Amino acid replacements in a nanobody against glucosyl-3-phosphoglycerate synthase

The target is a bacterial glucosyl-3-phosphoglycerate synthase: MPAAGVAAIVPAKDEVPRVVSTVAALRSLPEVELVVVVDDGSSDDTAAWAAGAGALVVRHPTNLGKAAALQTGVERLAEEEQRRGVAPFVLLFADADLEGSAAELGRLCRPVLDGAADLAVANIPRSASSHGAGRVVRLARGQIETMTGRRFEQPLNGMRAMTREAFGWASPLASGWGVEAAMLVDVVRAGGRVVEVPITLSHRATGTDLRGQLHRARQMRDVSRALVERRFRSA

The starting binder is a nanobody, numbered sequentially rather than by an antibody scheme: EVQLVESGGGLVQPGRSLTLSCAASGFTISGLLVGWYRQAPGKQRELVAAIRGGKTIYADSVKGRFTISRDNAKNSIYLQMNSLRPEDTALYYCAAFRGVDPGSGYWGQGTQVTVSS

A model of the two together, with the target as the first chain:
């Protein structure tokens, strides 16, 4: 049977200021049938506000990380698909802090819904203020190209649409910030079709310079570890 | 019996104000997330404004024009709508949520607000 539509999976932690707008924007997309928010151990009322905005909500008792949150969201979605008696939804992964910009993600879903791709990755114009991200992105590009023969402009972009089959090829997910890079390797190695889709976000902020550099160091560690792990796995 | 009953809707000219009221019975709204939602013809129901504890959240389209408040002693919530626009035309619902599951929400039947010259 054809897919039942798109389901958005939104990991969230301490996002009361922005989760409501993000859920509202995702629900405004004609492709998106439902939104699942995974509250990954928030200390604020993120789960209550996400539910009030119309999301299906699952809570982790503590922060378990992005990979665990994505997995939990897909599992909750699978339960809902069984309850409804429908074919599996196409997945749309979206950050909880997009606010109104989440409405721009509809274009990301189209190639997957049309059967032209198994995984679509957003390609968002780079901000000049993303100094540390450039180094990690260049590392991921080179390593992914070496391992797969494919070069991707934004291999670490978390906004993605994919088939349920492709999600299975990427499982088990890499931990931490390595999820995005490992997913590309896994899907390409499985023979999946991956496309990059130009997306313009009207609002996207990065952290402060100091915190941003600490974030980039952790990102480098996690991406490097995930790619090393994939190099030693049987392709 | 659990009920939320909205009142205060009507036909108004652009730029005017209305106050919506919602009285809850059969349960206490104190401590819950409560809010106002609206549904325009052909659109999905959307959050307008909500309040939980000391925090309020507003849809971007109504910030600065609408104010939500609650009166726990009267078990009621209110929506002050100023500077009304034709795009604010919708059926307005009051809702209260006892938890995060879809079935934990109580909904009123709605009150119509129509903004036209």
């Amino acid at each position: 049977m054809p897919a039942a539509g798109v389901a958005a999976i939104v990991p969230a932690k301490d996002e009361v200021p922005r989760v409501v707008s993000t859920v509202a924007a995702l629900r405004s997309l004609p492709e998106v049938e439902l939104v699942v928010v995974v509250d990954d151990g928030s200390s604020d009322d993120t789960a209550a506000w996400a539910a009030g905005a119309g999301a299906l909500v699952v809570r982790h008792p503590t922060n378990l990380g992005k990979a665990a949150a994505l997995q939990t969201g897909v599992e909750r979605l699978a339960e809902e698909e069984q309850r409804r008696g429908v074919a599996p939804f196409v997945l749309l992964f979206a950050d909880a802090d997009l606010e109104g910009s989440a409405a721009e993600l509809g274009r990301l879903c189209r190639p997957v819904l049309d059967g032209a791709a198994d995984l679509a990755v957003a390609n968002i114009p780079r901000s000049a203020s993303s100094h540390g991200a450039g180094r990690v992105v260049r590392l991921a590009r080179g390593q992914i190209e070496t391992m797969t023969g494919r070069r991707f402009e934004q291999p670490l972009n978390g906004m993605r649409a994919m088939t349920r089959e492709a999600f299975g090829w990427a499982s088990p997910l890499a931990s931490g910030w390595g999820v995005e890079a490992a997913m590309l390797v896994d899907v390409v190695r499985a023979g999946g079709r991956v496309v990059e889709v130009p997306i313009t976000l009207s609002h996207r902020a990065t952290g402060t310079d100091l915190r941003g550099q600490l974030h980039r160091a952790r990102q480098m560690r996690d991406v490097s570890r995930a790619l090393v792990e994939r190099r030693f796995r049987s392709a | 019996e659990v009920q939320l009953v909205e009142s205060g809707g009507g036909l108004v000219q652009p730029g005017r104000s209305l106050t919506l009221s919602c009285a809850a019975s059969g349960f206490t709204i104190s401590g819950l997330l409560v809010g106002w939602y609206r549904q325009a013809p052909g659109k999905q129901r959307e959050l307008v404004a909500a309040i939980r504890g000391g925090k309020t959240i507003y849809a971007d389209s109504v910030k600065g024009r609408f104010t939500i408040s609650r009166d726990n002693a009267k078990n009621s919530i209110y929506l002050q709508m100023n500077s009304l626009r034709p795009e604010d035309t919708a059926l307005y619902y009051c809702a209260a949520f006892r938890g995060v599951d879809p079935g934990s929400g109580y909904w009123g039947q709605g009150t119509q607000v129509t903004v036209s010259s």

Nothing here is measured in a lab: every structure is computed, and every outcome is a prediction model's judgment of the interface.

The first trial is L33R in the binder's CDR1, where the leucine rests against A48 and W49 on a target helix. Predicted binding is greatly reduced, so the starting design remains the parent sequence, the one on which further replacements are made. The variant cannot be placed on the target with confidence. A long, charged arginine probably suits this nonpolar patch poorly.

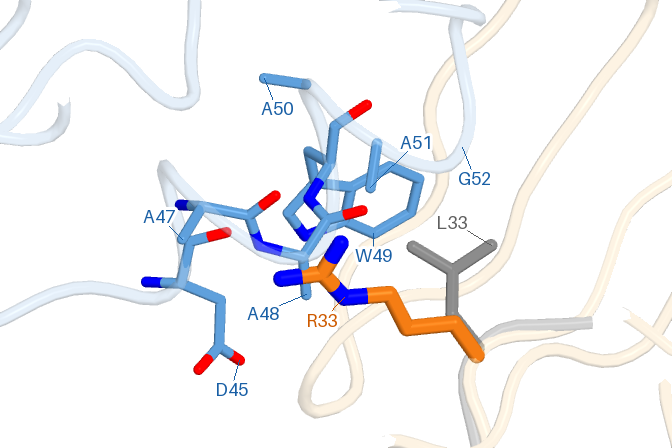
L33R is laid onto the earlier design's pose, with the old side chain in gray, the new one in orange and target residues, including A48 and W49, in blue. These views use one predicted model apiece and draw its polar contacts as dashes; the discussion ignores those that don't recur across predictions.

Trial 2 makes the replacement R52K in CDR2. The arginine lies against target D45, A48 and W49 and forms a salt bridge with D45. Predicted binding improves greatly, and R52K enters the parent sequence. Lysine keeps the same partners and the salt bridge, so the contacts alone do not explain the gain. Its slimmer charged tip may fit more easily beside the helix.

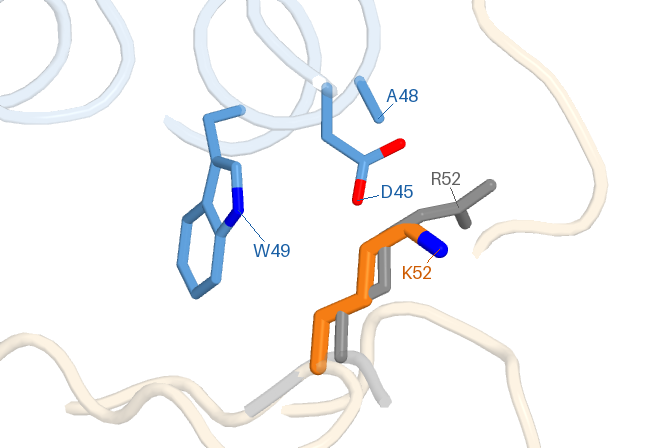
R52K is shown with target D45, A48 and W49.

In trial 3, P102D replaces a CDR3 proline that only grazes target L56 and R76. The result is a large reduction in predicted binding. No reliable pose emerges, and such light contacts hardly account for that. Proline may hold the loop in a useful shape, or the added negative charge may be unwelcome here.

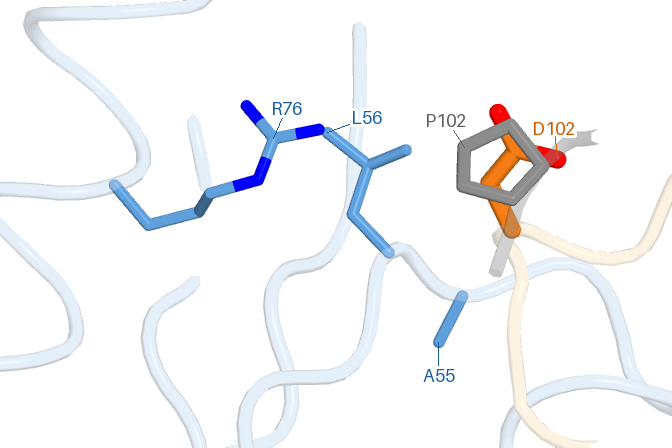
P102D is shown with target A55, L56 and R76.

Trial 4 tests L33M, changing the binder leucine that touches target A48 and W49. Predicted binding is reduced. Methionine still meets W49 and reaches target G52, but it loses A48. Nonpolar character alone seems insufficient, and the branched shape of leucine may match the helix surface better.

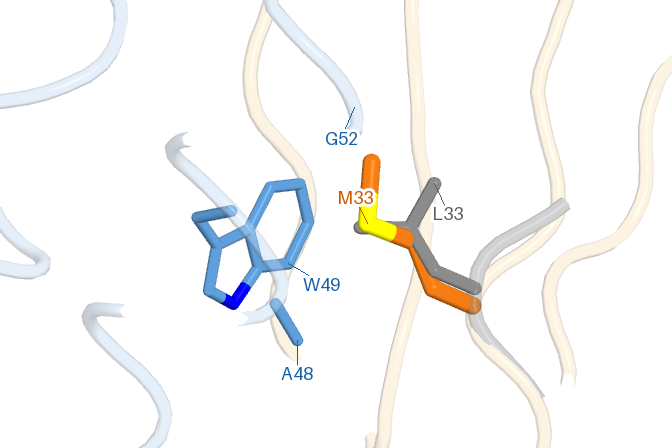
L33M appears beside target A48, W49 and G52.

With L33H, trial 5 puts histidine in place of the same leucine against target A48 and W49. This sharply reduces predicted binding, and the binder's position becomes uncertain. A flat, polar ring is probably a poor substitute for an aliphatic side chain on this surface.

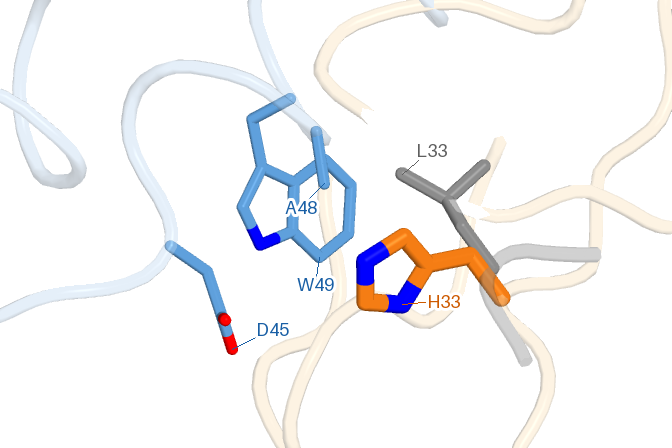
L33H is laid onto the earlier design's pose, near target D45, A48 and W49.

Trial 6 is V100A in CDR3. The valine sits between A47 and A51 on the target helix and V57 on a target strand. Predicted binding is strongly reduced, with no dependable model of the complex. Alanine lacks the branching methyl groups of valine and likely leaves this small hydrophobic hollow underfilled.

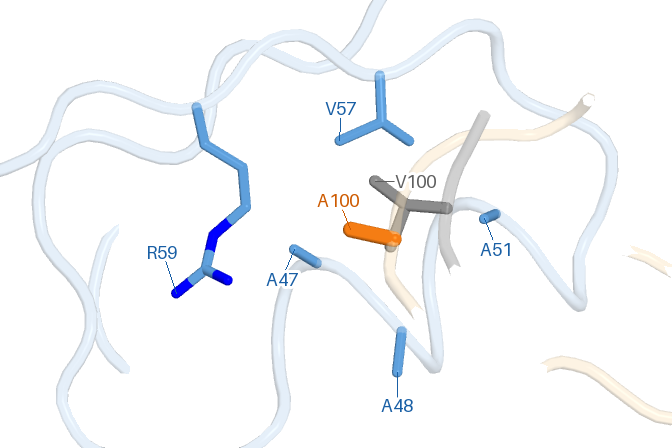
V100A is shown among target A47, A48, A51, V57 and R59.

In trial 7, L33P exchanges the CDR1 leucine lying on target A48 and W49 for proline. A large reduction in predicted binding follows, and the variant finds no convincing placement. Proline has a shorter reach and no backbone amide hydrogen, so it may both remove the contact and distort the binder locally.

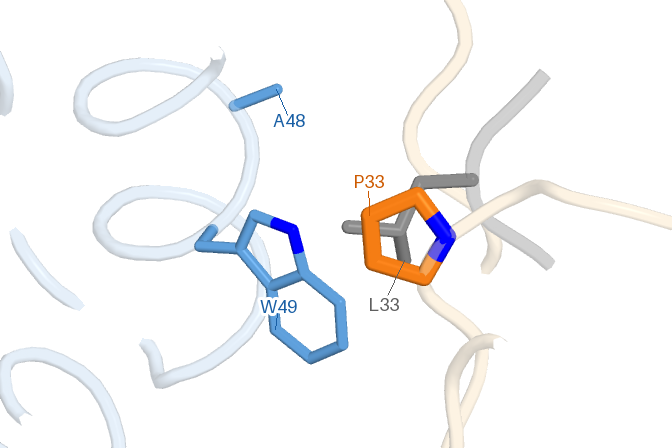
L33P appears with target A48 and W49.

Trial 8 makes I57T in CDR2, where the isoleucine leans on target V20 and W49. Predicted binding is greatly reduced. Threonine touches the same residues, so no lost partner explains the drop. It is smaller and carries a hydroxyl, which probably makes it a poorer cover for these hydrophobic side chains.

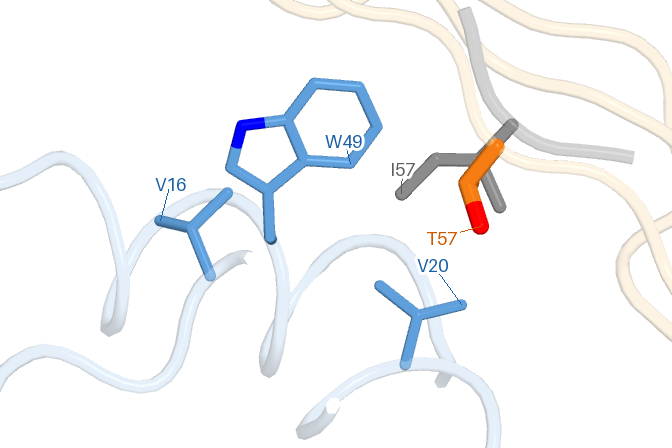
I57T is shown with target V16, V20 and W49.

Trial 9, V100W, puts tryptophan where the binder's valine meets target A47, A51 and V57. The replacement reduces predicted binding by a wide margin. Tryptophan touches target A47, V57 and R59 but not A51, and binder K52 loses its contact with target A48. The ring seems too bulky for the hollow and may nudge the neighboring interface apart.

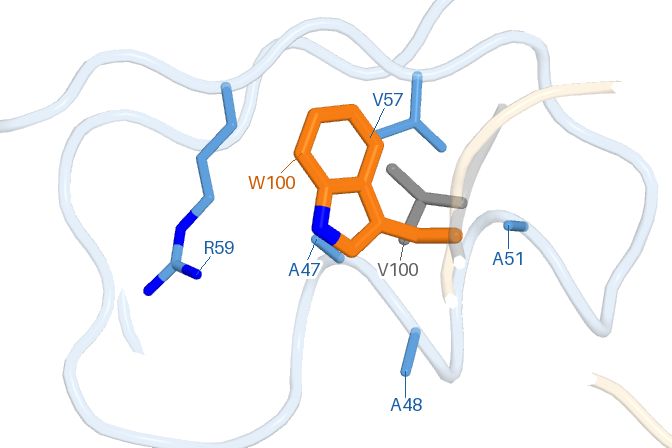
V100W appears among target A47, A48, A51, V57 and R59.

In trial 10, A50I enlarges a binder CDR2 alanine that touches target W49. Predicted binding is reduced. Isoleucine keeps W49 and adds target V20, but binder K52 again comes away from target A48. The extra bulk may keep CDR2 from settling close to the helix, so a new contact need not be a net gain.

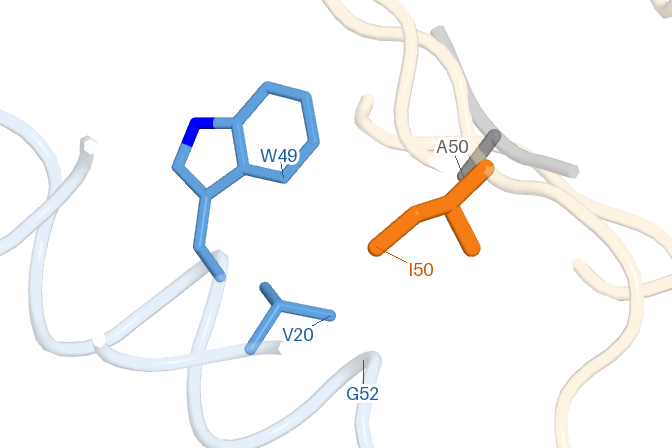
A50I is shown with target V20, W49 and G52.

Trial 11 tests V100M at the CDR3 valine that contacts target A47, A51 and V57. Here predicted binding is sharply reduced, and no trustworthy pose is found. Since smaller, bulkier and longer side chains have all fared badly, the site probably selects for the compact, branched shape of valine.

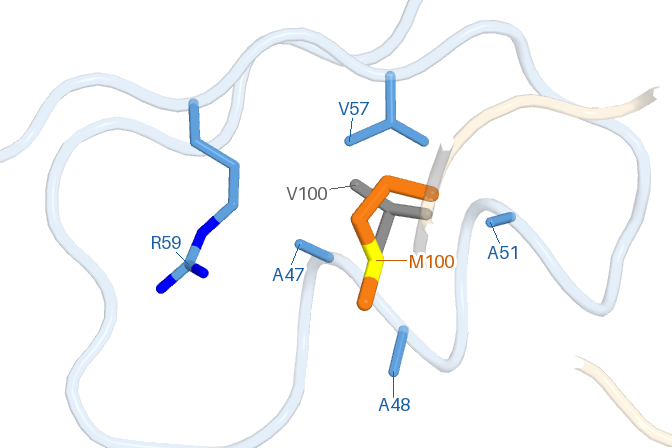
V100M is drawn with target A47, A48, A51, V57 and R59.

Trial 12 is K52N, replacing the binder lysine that pairs with target D45 and lies along A48 and W49. The replacement reduces predicted binding. The binder takes a different pose, in which asparagine touches W49 and hydrogen bonds to the backbone of A48. Losing the salt bridge is a likely cause, although the changed pose makes it hard to single out one contact.

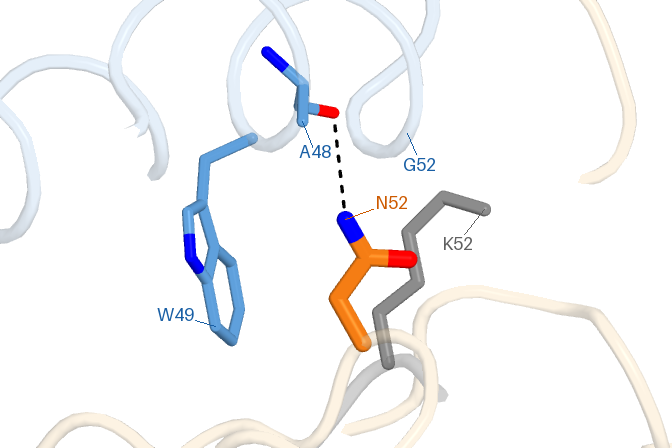
K52N is shown with the old binder laid onto the new pose, beside target A48, W49 and G52.

Trial 13 repeats L33R at the leucine touching target A48 and W49, this time in a parent sequence that carries R52K. Predicted binding is again greatly reduced, and the pose is again uncertain. The apparent mismatch between arginine and this patch holds with either residue at binder position 52.

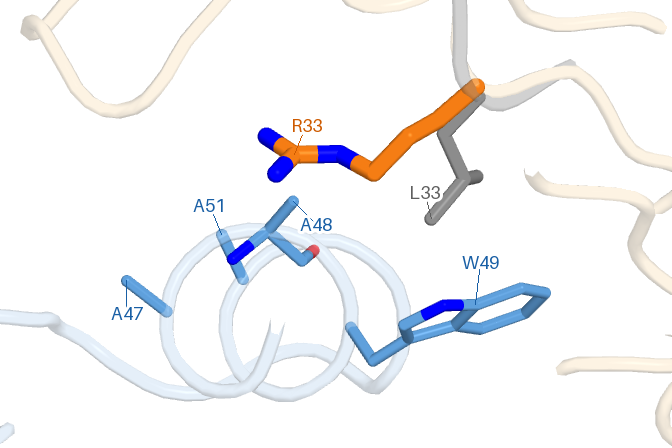
L33R is laid onto the earlier design's pose, with target A47, A48, W49 and A51.

In trial 14, K55R changes a CDR2 lysine that rests on target V16 and W49. Predicted binding is improved, and K55R joins R52K in the parent sequence. Arginine has the same partners, so the contacts leave the reason open. Its broad, flat guanidinium group may lie better against the tryptophan and valine. The opposite exchange helps at binder position 52, which suggests that local shape decides between these two positive residues.

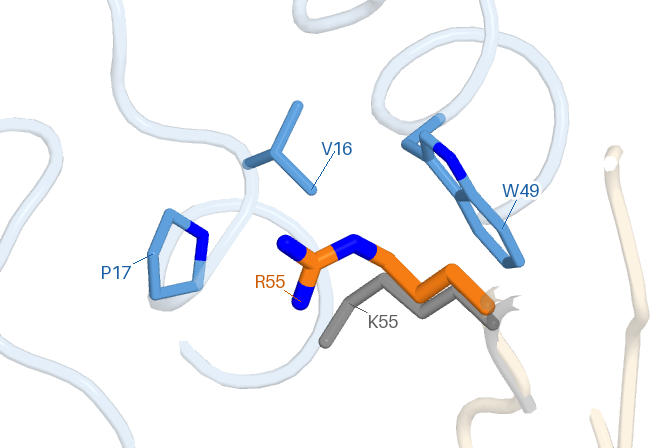
K55R is shown with target V16, P17 and W49.

Trial 15 makes I57M at the binder isoleucine that contacts target V20 and W49. This improves predicted binding, and the parent sequence takes on I57M. Methionine keeps those contacts and extends to V16 and P17 in a target loop, probably because its longer, flexible chain can cover more of the nonpolar surface. Elsewhere, binder Q44 regains a hydrogen bond to the backbone of target R27 that is also present in the starting design, and this may contribute.

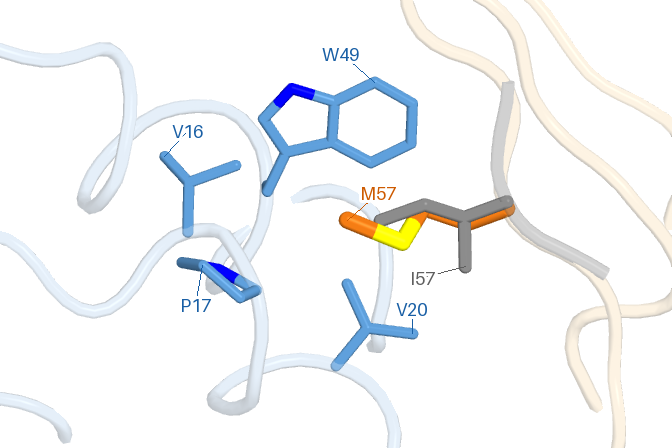
I57M appears with target V16, P17, V20 and W49.

Trial 16 tests K52H, replacing the binder lysine that touches target A48 and W49 and forms the salt bridge with D45. Predicted binding is reduced. Histidine still meets D45 and W49, but the salt bridge and the A48 contact are gone, as is the bond from binder Q44 to the target R27 backbone. Shorter and mostly uncharged, histidine likely shares the shortcomings of asparagine here.

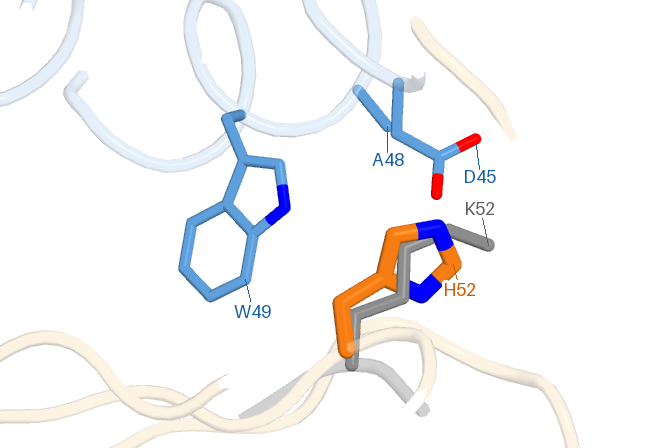
K52H is shown with target D45, A48 and W49.

The best design overall carries R52K, K55R and I57M. Its interface is modelled with confidence, and its predicted binding is greatly improved over the start.

Its sequence is: EVQLVESGGGLVQPGRSLTLSCAASGFTISGLLVGWYRQAPGKQRELVAAIKGGRTMYADSVKGRFTISRDNAKNSIYLQMNSLRPEDTALYYCAAFRGVDPGSGYWGQGTQVTVSS

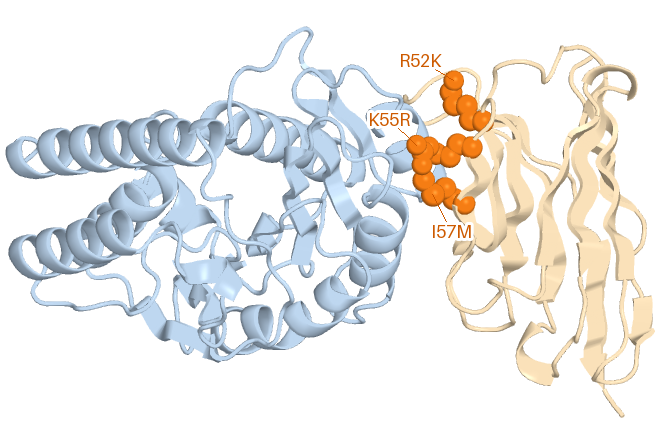
The whole final complex is shown with the target in pale blue, the binder in pale orange and the side chains changed by R52K, K55R and I57M as orange spheres.

The predictions favor a binder that surrounds target W49 with closely fitted side chains, supplied here by positions 33, 50, 52, 55 and 57. Among the residues tried, binder position 33 does best with leucine against target A48 and W49, and position 50 with a small alanine. Position 52 favors a positive charge that reaches target D45, with lysine well ahead of arginine, while position 55 prefers arginine. Position 57 favors a long nonpolar methionine that spreads over target V16, P17 and V20 as well.

Beside this cluster, the predictions favor keeping binder V100 in the hollow formed by target A47, A51 and V57, with R59 alongside, and keeping binder P102 over aspartate. The binder framework adds hydrogen bonds from Y37 to the backbone of target G52, and from Q44 and the R45 backbone to target R27, although no trial tests their importance.

For predicted binding, the replacements to avoid in the binder are charged or polar residues, proline and even methionine at 33, added bulk at 50, loss of the positive charge at 52, a small polar residue at 57, and side chains either smaller or larger than valine at 100.